Mutating a nanobody against a Caulobacter nuclear transport factor 2 family protein

The target was a nuclear transport factor 2 family protein from an unclassified Caulobacter, possibly a single domain of it: MTLCLPEFIHRYFAAEAAGNSAELAATFAPDGAVRDEGRDIRGAAAIAAWIDAAKARYGNTTEPLRTFEAGGRIHVIARVTGNFPGSPIELDHRFTQSRLGITSLEIG

The starting binder was a 115-residue nanobody, numbered sequentially along its chain: QVQLVESGGGLVQAGGSLRLSCAASGFTISGPTLAWYRQAPGKEREWVAAIITGWGKIKYADSVKGRFTISRDNAKNTVYLQMNSLKPEDTAVYYCYVQDTGHYWGQGTQVTVSA

Co-folded model of the target and the binder:
Amino acid sequence: MTLCLPEFIHRYFAAEAAGNSAELAATFAPDGAVRDEGRDIRGAAAIAAWIDAAKARYGNTTEPLRTFEAGGRIHVIARVTGNFPGSPIELDHRFTQSRLGITSLEIG
Amino acid sequence: QVQLVESGGGLVQAGGSLRLSCAASGFTISGPTLAWYRQAPGKEREWVAAIITGWGKIKYADSVKGRFTISRDNAKNTVYLQMNSLKPEDTAVYYCYVQDTGHYWGQGTQVTVSA
């Protein structure tokens, strides 16, 4: 079953699945950021490095399961499978976007 | 050199509580993923609880949800497992586990829950 996601968010998960960190970073707007453990990660190179580091640590894959809107954000609940204790786990991917791309992503 | 030393195991009656400690040296516990595993006689080692770095997520095996709590004290560089409402099937050797660039295990501490 394929979820209906906004174009940039759909491309985000497709790029993640393909292991294409440059394309993943390209789904973000120029002012877009990933918020990770209290830090903002901005810019295509930094965002690509962020996903590459996660993949290097855990070898993780992500399967979107369901989506809903709440609190001004688009939520995608995804099953994350990887080399970490208790895998797999469901994580909430919380997005905002503009006409230019993803403006924020926080995963938790 | 990374070292993990578990303590706090022992014999307890069903329904009782124990708190396991895992003292770490050679690294700071605030960075890596932290977990507890257990191994009962004749069974394979199984995951019990984790604090997963990168997503700030705490997760428990279904068999211990609501009874066990994993925590850490960064000042003491120590990971804890609070075990409440213990059952005979919780009897096992419990192992502390740390994952960063490598995979590190403690020596284990025995927990025995009598009926």

The site combined helix, strand and loop residues. In CDR2 of the binder, W55 lay against target Y58, N60, V80, F84, L91 and I107, with I52 beside target Y58 and F84. Binder T33, A35, Y37, W47, A50 and Y97 surrounded target P85, while binder K59 and Q99 hydrogen-bonded to the backbone of the same loop. All structures and binding effects described here were computed, not measured. Each variant was built on and compared with the baseline, the best design up to that point.

When T53R and W55L were assessed together, the binder was predicted to fall far below the baseline. No reliable complex emerged. Leucine would fill much less of the hydrophobic surface that W55 had covered, and arginine would bring a positive charge near target R57, so either could have been responsible.

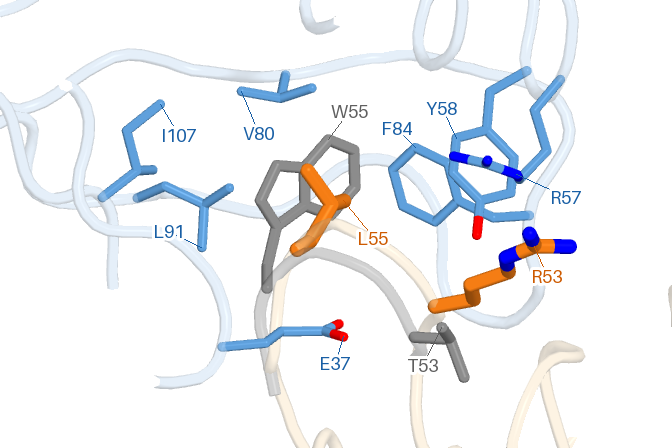
W55L and T53R near target E37, R57, Y58 and F84, with old side chains in gray, new ones in orange and target residues in blue. These views use one predicted model apiece and draw its polar contacts as dashes; a bond that most other predictions lack is treated as absent in the text.

My reading of the prediction for T53I, W55Y and Q99N was that they greatly weakened binding. The binder could not be placed with confidence. Tyrosine would put a hydroxyl among largely nonpolar neighbors, and the shorter asparagine might not reach the backbone of target N83.

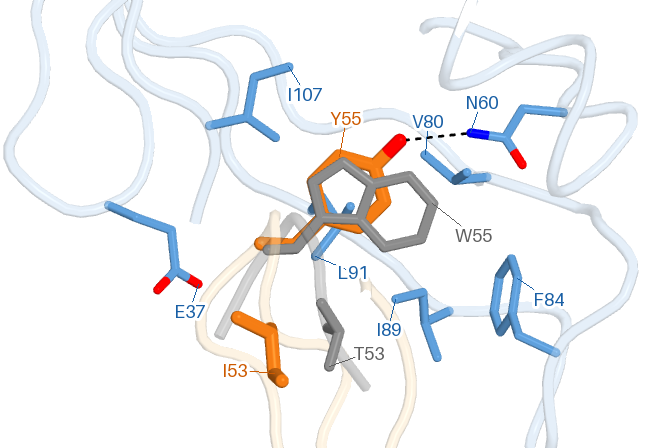
W55Y and T53I near target E37, V80, F84 and L91.

With P32A, T53I and W55F, binding was expected to stay about level with the baseline, which was retained. Binder F55 kept target Y58, V80, F84 and L91 and gained I89, but lost N60, I107 and a backbone hydrogen bond to E37. Binder I53 preserved the backbone bond to target Y58 and leaned against R57, while position 32 had no steady contact. A smaller nonpolar ring thus appeared workable in this combination.

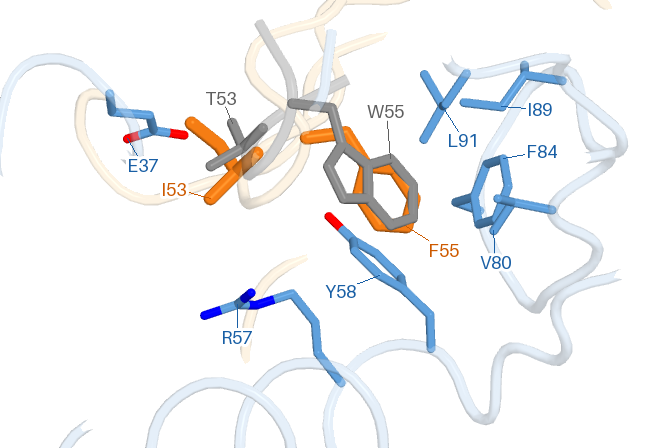
W55F and T53I near target R57, Y58, F84 and I89.

The variant carrying A35V, W55Q and Y97L underperformed the baseline by a wide predicted margin. Its placement was uncertain. Polar glutamine was probably a poor substitute for the large indole, although the other mutations also altered residues around target P85.

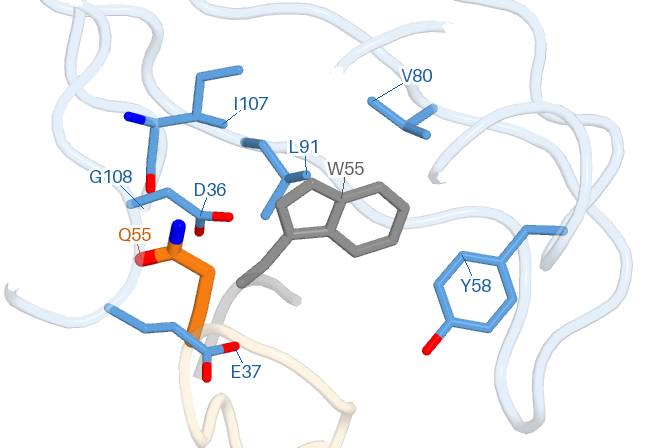
W55Q laid onto the earlier design's pose, near target E37, Y58, V80 and L91.

The calculations suggested that I52F, T53S and W55F weakened binding severely. Since F55 had already been accommodated once, the lack of a dependable pose pointed toward the other mutations, perhaps a bulky F52 crowding target Y58 and F84.

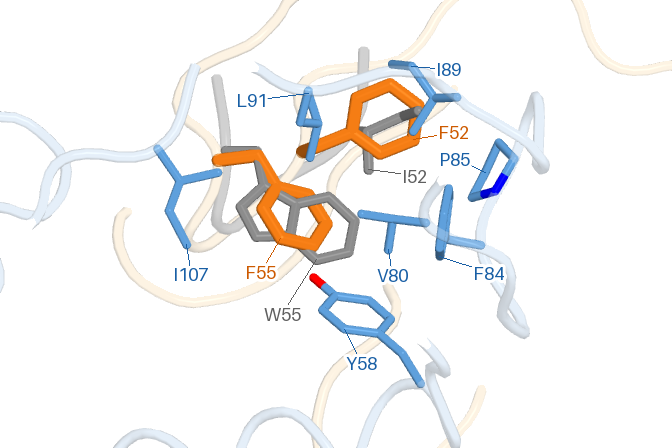
W55F and I52F near target Y58, F84 and L91.

Once I52Q and K59E were introduced, binding was expected to drop far below the baseline. No trustworthy arrangement was found. Glutamine put a polar group against aromatic rings, and glutamate could not donate the hydrogen bonds that binder K59 had made to the backbone of target G86 and P88.

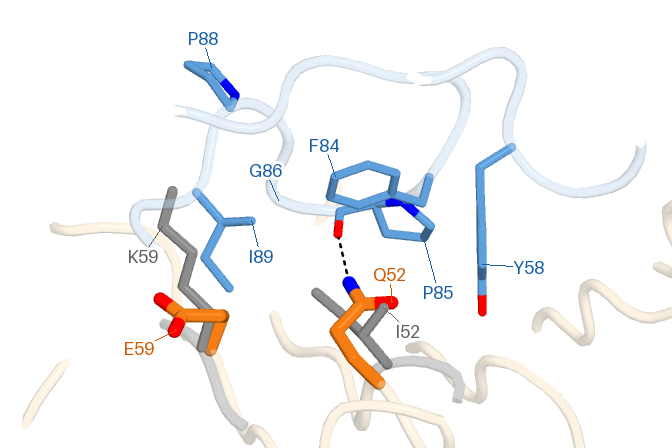
I52Q and K59E near target Y58, F84, G86 and P88.

Assessed with only T53I and W55F, the binder was predicted to underperform the baseline. Binder F55 again traded target N60, I107 and the bond to E37 for I89, and this time I53 did not lean on target R57. The earlier, level variant differed only by P32A, which therefore seemed to offset the loss, although that residue had no steady contact to explain how.

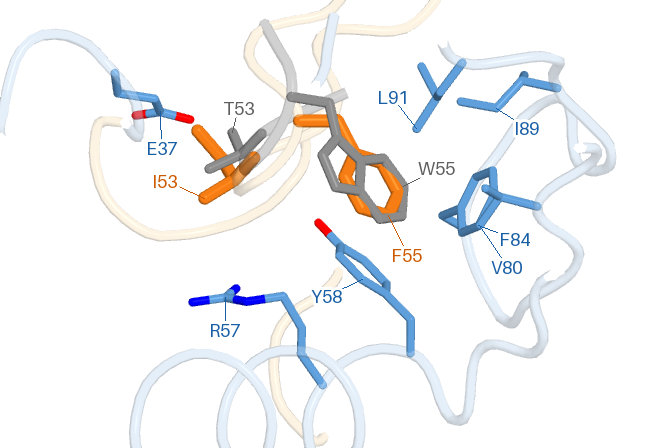
W55F and T53I near target R57, Y58, V80 and L91.

I took the prediction for P32K and T33D in CDR1 to mean stronger binding, and both were carried forward. Binder D33 kept the hydrogen bond to target Y58 and the contact with P85, and added a salt bridge to R57, which K32 only grazed. Nearby, the backbone of binder G31 bonded to target R57, and binder G54 gave up target E37 to take over the bond to Y58 from binder T53. Pairing an acid with the arginine was the likeliest source of the gain, although neither mutation was tested alone.

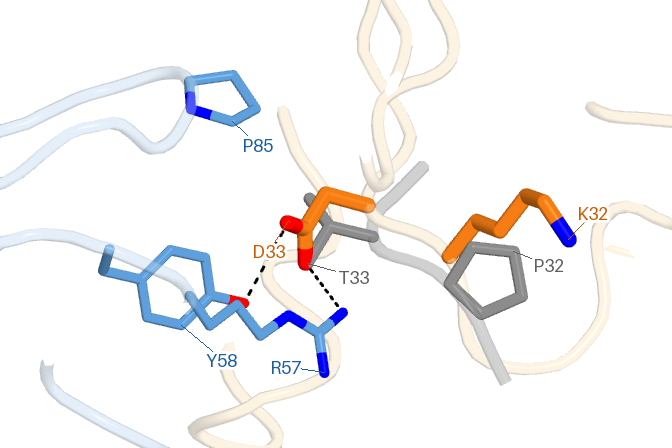
T33D and P32K near target R57, Y58 and P85.

With D33Y and T53V, binding was expected to decrease sharply from this new baseline. The complex could not be modelled convincingly. Tyrosine removed the charge facing target R57 and may have been too large for the space beside Y58 and P85.

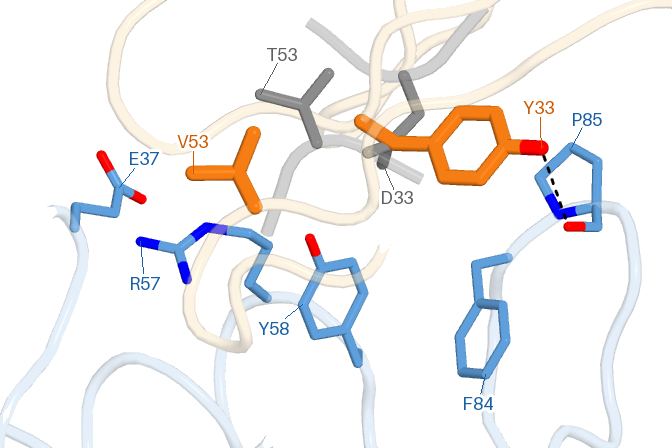
D33Y and T53V near target R57, Y58 and P85.

The D33G and I52L variant underperformed the baseline in the predictions. Binder L52 still met target F84, but glycine had no side chain for the salt bridge or the hydrogen bond to target Y58. New backbone bonds from binder T53 to target R57 and Y58 apparently did not compensate.

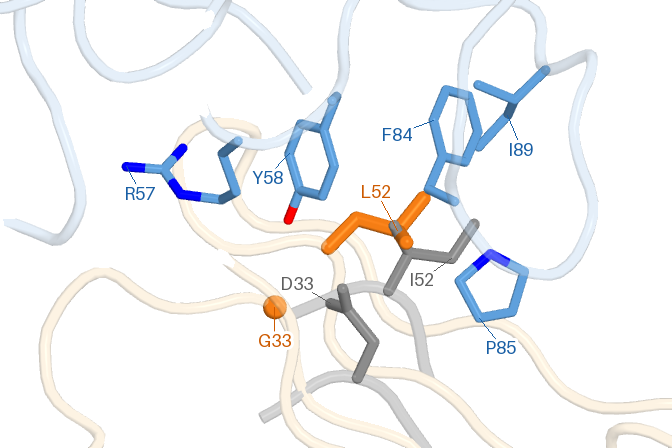
I52L and D33G near target R57, Y58 and F84.

The computed result suggested that D33E and I52N weakened binding greatly. No credible pose remained. Glutamate preserved the charge, so suspicion fell mainly on asparagine, which, like glutamine earlier, placed a polar group beside target F84.

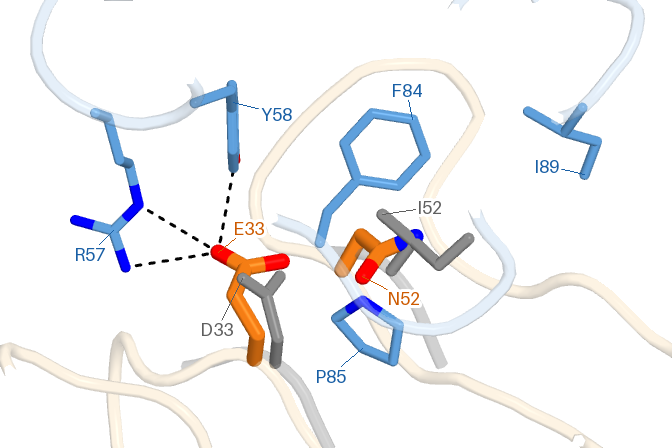
D33E and I52N near target R57, Y58 and F84.

Once D33E was combined with K57L and Y97L, binding was expected to stay roughly level, and the baseline was kept. Binder E33 reproduced the contacts of aspartate, supporting the view that I52N had caused the previous loss. Binder L97 rested against target P85, while L57 kept target L91 but lost I89 and G108. Binder K59 lost its bonds to the target loop, perhaps balanced by gains such as a backbone bond from binder G56 to target E37.

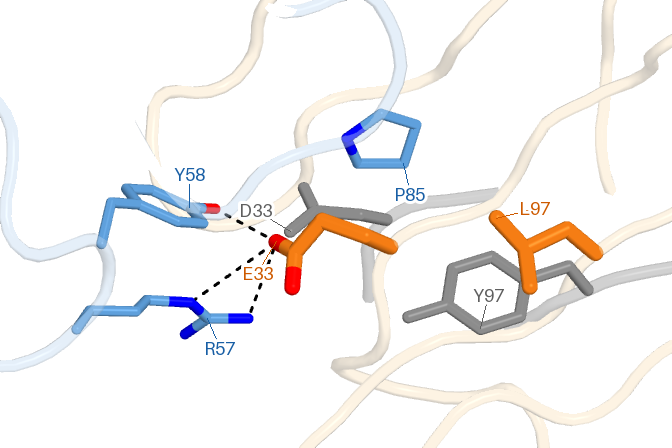
D33E and Y97L near target R57, Y58 and P85.

When T53D and G56N were assessed, the binder was predicted to outperform the baseline, and it took its place. Binder T53 had only brushed the target, whereas D53 lay along target R57 and formed another salt bridge with it. This seemingly outweighed the proximity of the like-charged target E37. Binder N56 made no steady contact, so the aspartate was the more plausible contributor.

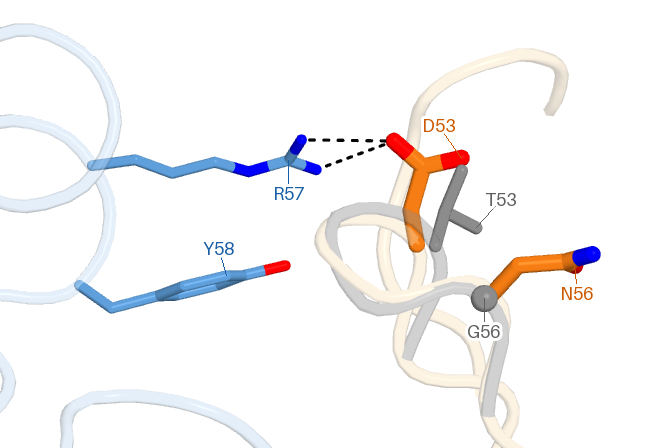
T53D and G56N, with target R57 and Y58.

My inference from the prediction was that G54F, I58T and G102R strengthened binding, and all three entered the baseline. Binder F54 kept the backbone bond to target Y58 and laid its ring against W50, A53, A54 and Y58 on the target helix. Burying this hydrophobic surface, which glycine could not cover, probably explained the gain, since binder T58 and R102 had no steady contacts.

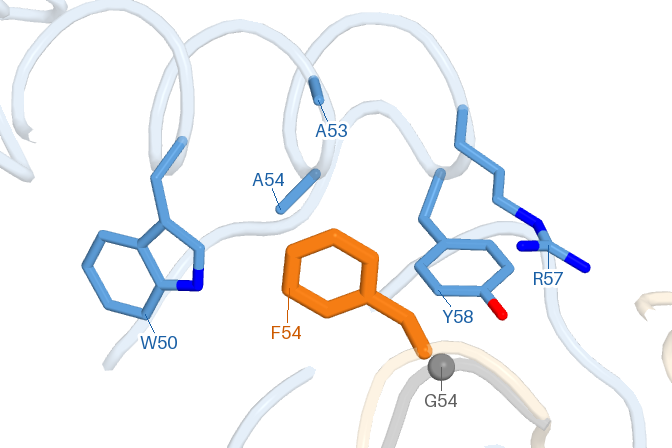
G54F near target W50, A53, A54 and Y58.

With the reversions D33T and F54G, binding was expected to fall far below the baseline. Binder T33 still bonded to target Y58 but formed no salt bridge, and binder G54 left the helical patch uncovered. The backbone bond from binder G31 to target R57 also disappeared. The loss could not be apportioned between the mutations.

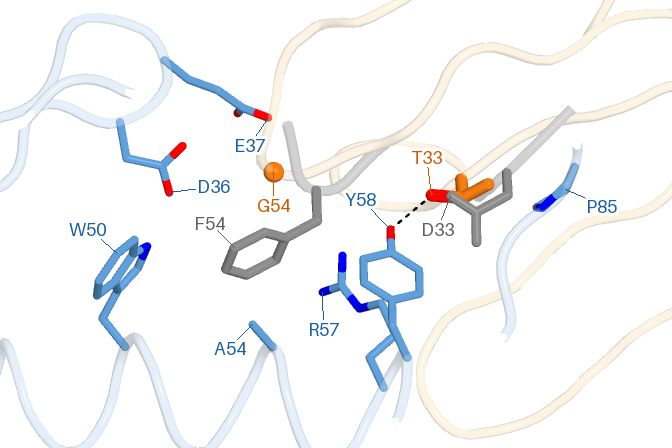
F54G and D33T near target W50, A54, R57 and Y58.

The D53N and F54L variant was predicted to underperform the baseline by a large margin. Neutral N53 in the binder lost the salt bridge and scarcely reached target R57. Binder L54 retained target A54 and Y58 but not W50 or A53, suggesting that hydrophobicity without the reach of the ring was insufficient.

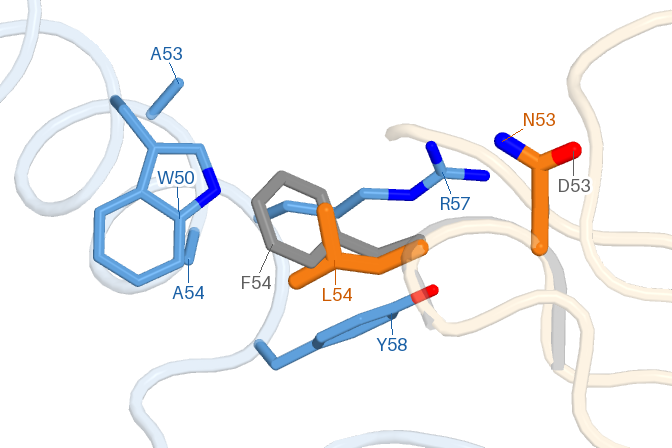
F54L and D53N near target W50, A53, A54 and R57.

I read the prediction for G31D and D33I as much weaker binding. Binder I33 sat against target Y58, F84 and P85 but lost both the salt bridge and the hydrogen bond. Binder D31 bonded to target R57 only through its backbone, as glycine had, so an acid there did not appear to replace the one at position 33.

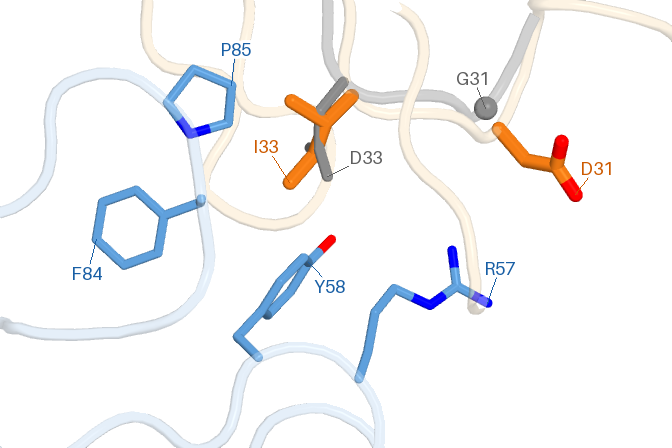
D33I and G31D near target R57, Y58, F84 and P85.

Once D53N and Y97W were considered, binding was expected to decrease relative to the baseline. Binder N53 again lost the salt bridge to target R57. Binder W97 met target P85 as tyrosine had, while binder D33 lost that contact. The drop was smaller than when D53N accompanied F54L, consistent with separate contributions from the charge and the ring.

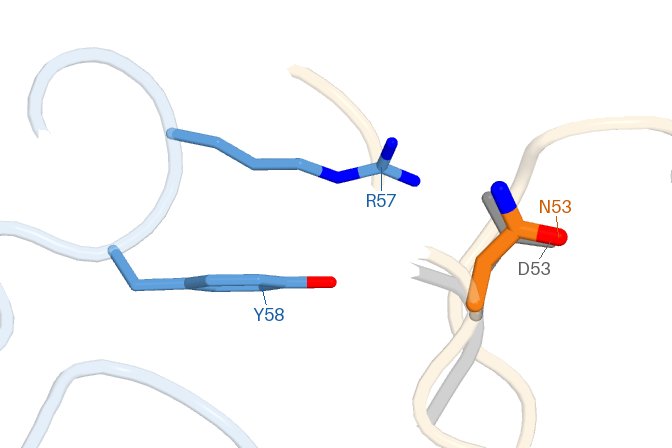
D53N near target R57 and Y58.

The best design overall carried P32K, T33D, T53D, G54F, G56N, I58T and G102R. It had a confidently modelled interface and was predicted to bind far better than the starting nanobody: QVQLVESGGGLVQAGGSLRLSCAASGFTISGKDLAWYRQAPGKEREWVAAIIDFWNKTKYADSVKGRFTISRDNAKNTVYLQMNSLKPEDTAVYYCYVQDTRHYWGQGTQVTVSA

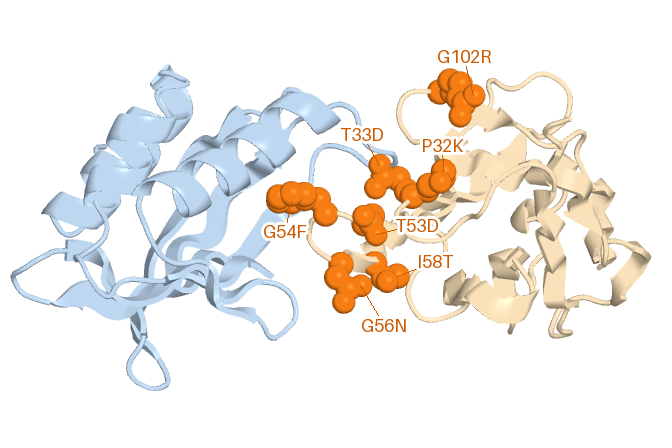
The final complex, with the target in pale blue, the binder in pale orange and side chains that differ from the start as orange spheres.

Taken together, the predictions favored a binder that met target R57 with acids and covered the neighboring hydrophobic surfaces with aromatic rings. This meant aspartate at binder positions 33 (where glutamate also seemed tolerated) and 53, phenylalanine at 54 against the helix bearing target W50, and tryptophan at 55 across target Y58, V80, F84 and L91. Binder position 52 appeared to need a medium aliphatic side chain such as isoleucine. The best design also kept nonpolar residues around target P85, and binder K59 and Q99 as hydrogen-bond partners for that loop's backbone. Although mutations were always tested in combination, the predictions argued against neutralizing either acid, shrinking the rings at 54 or 55, and placing polar side chains at 52 or 55 or a bulky ring at 52.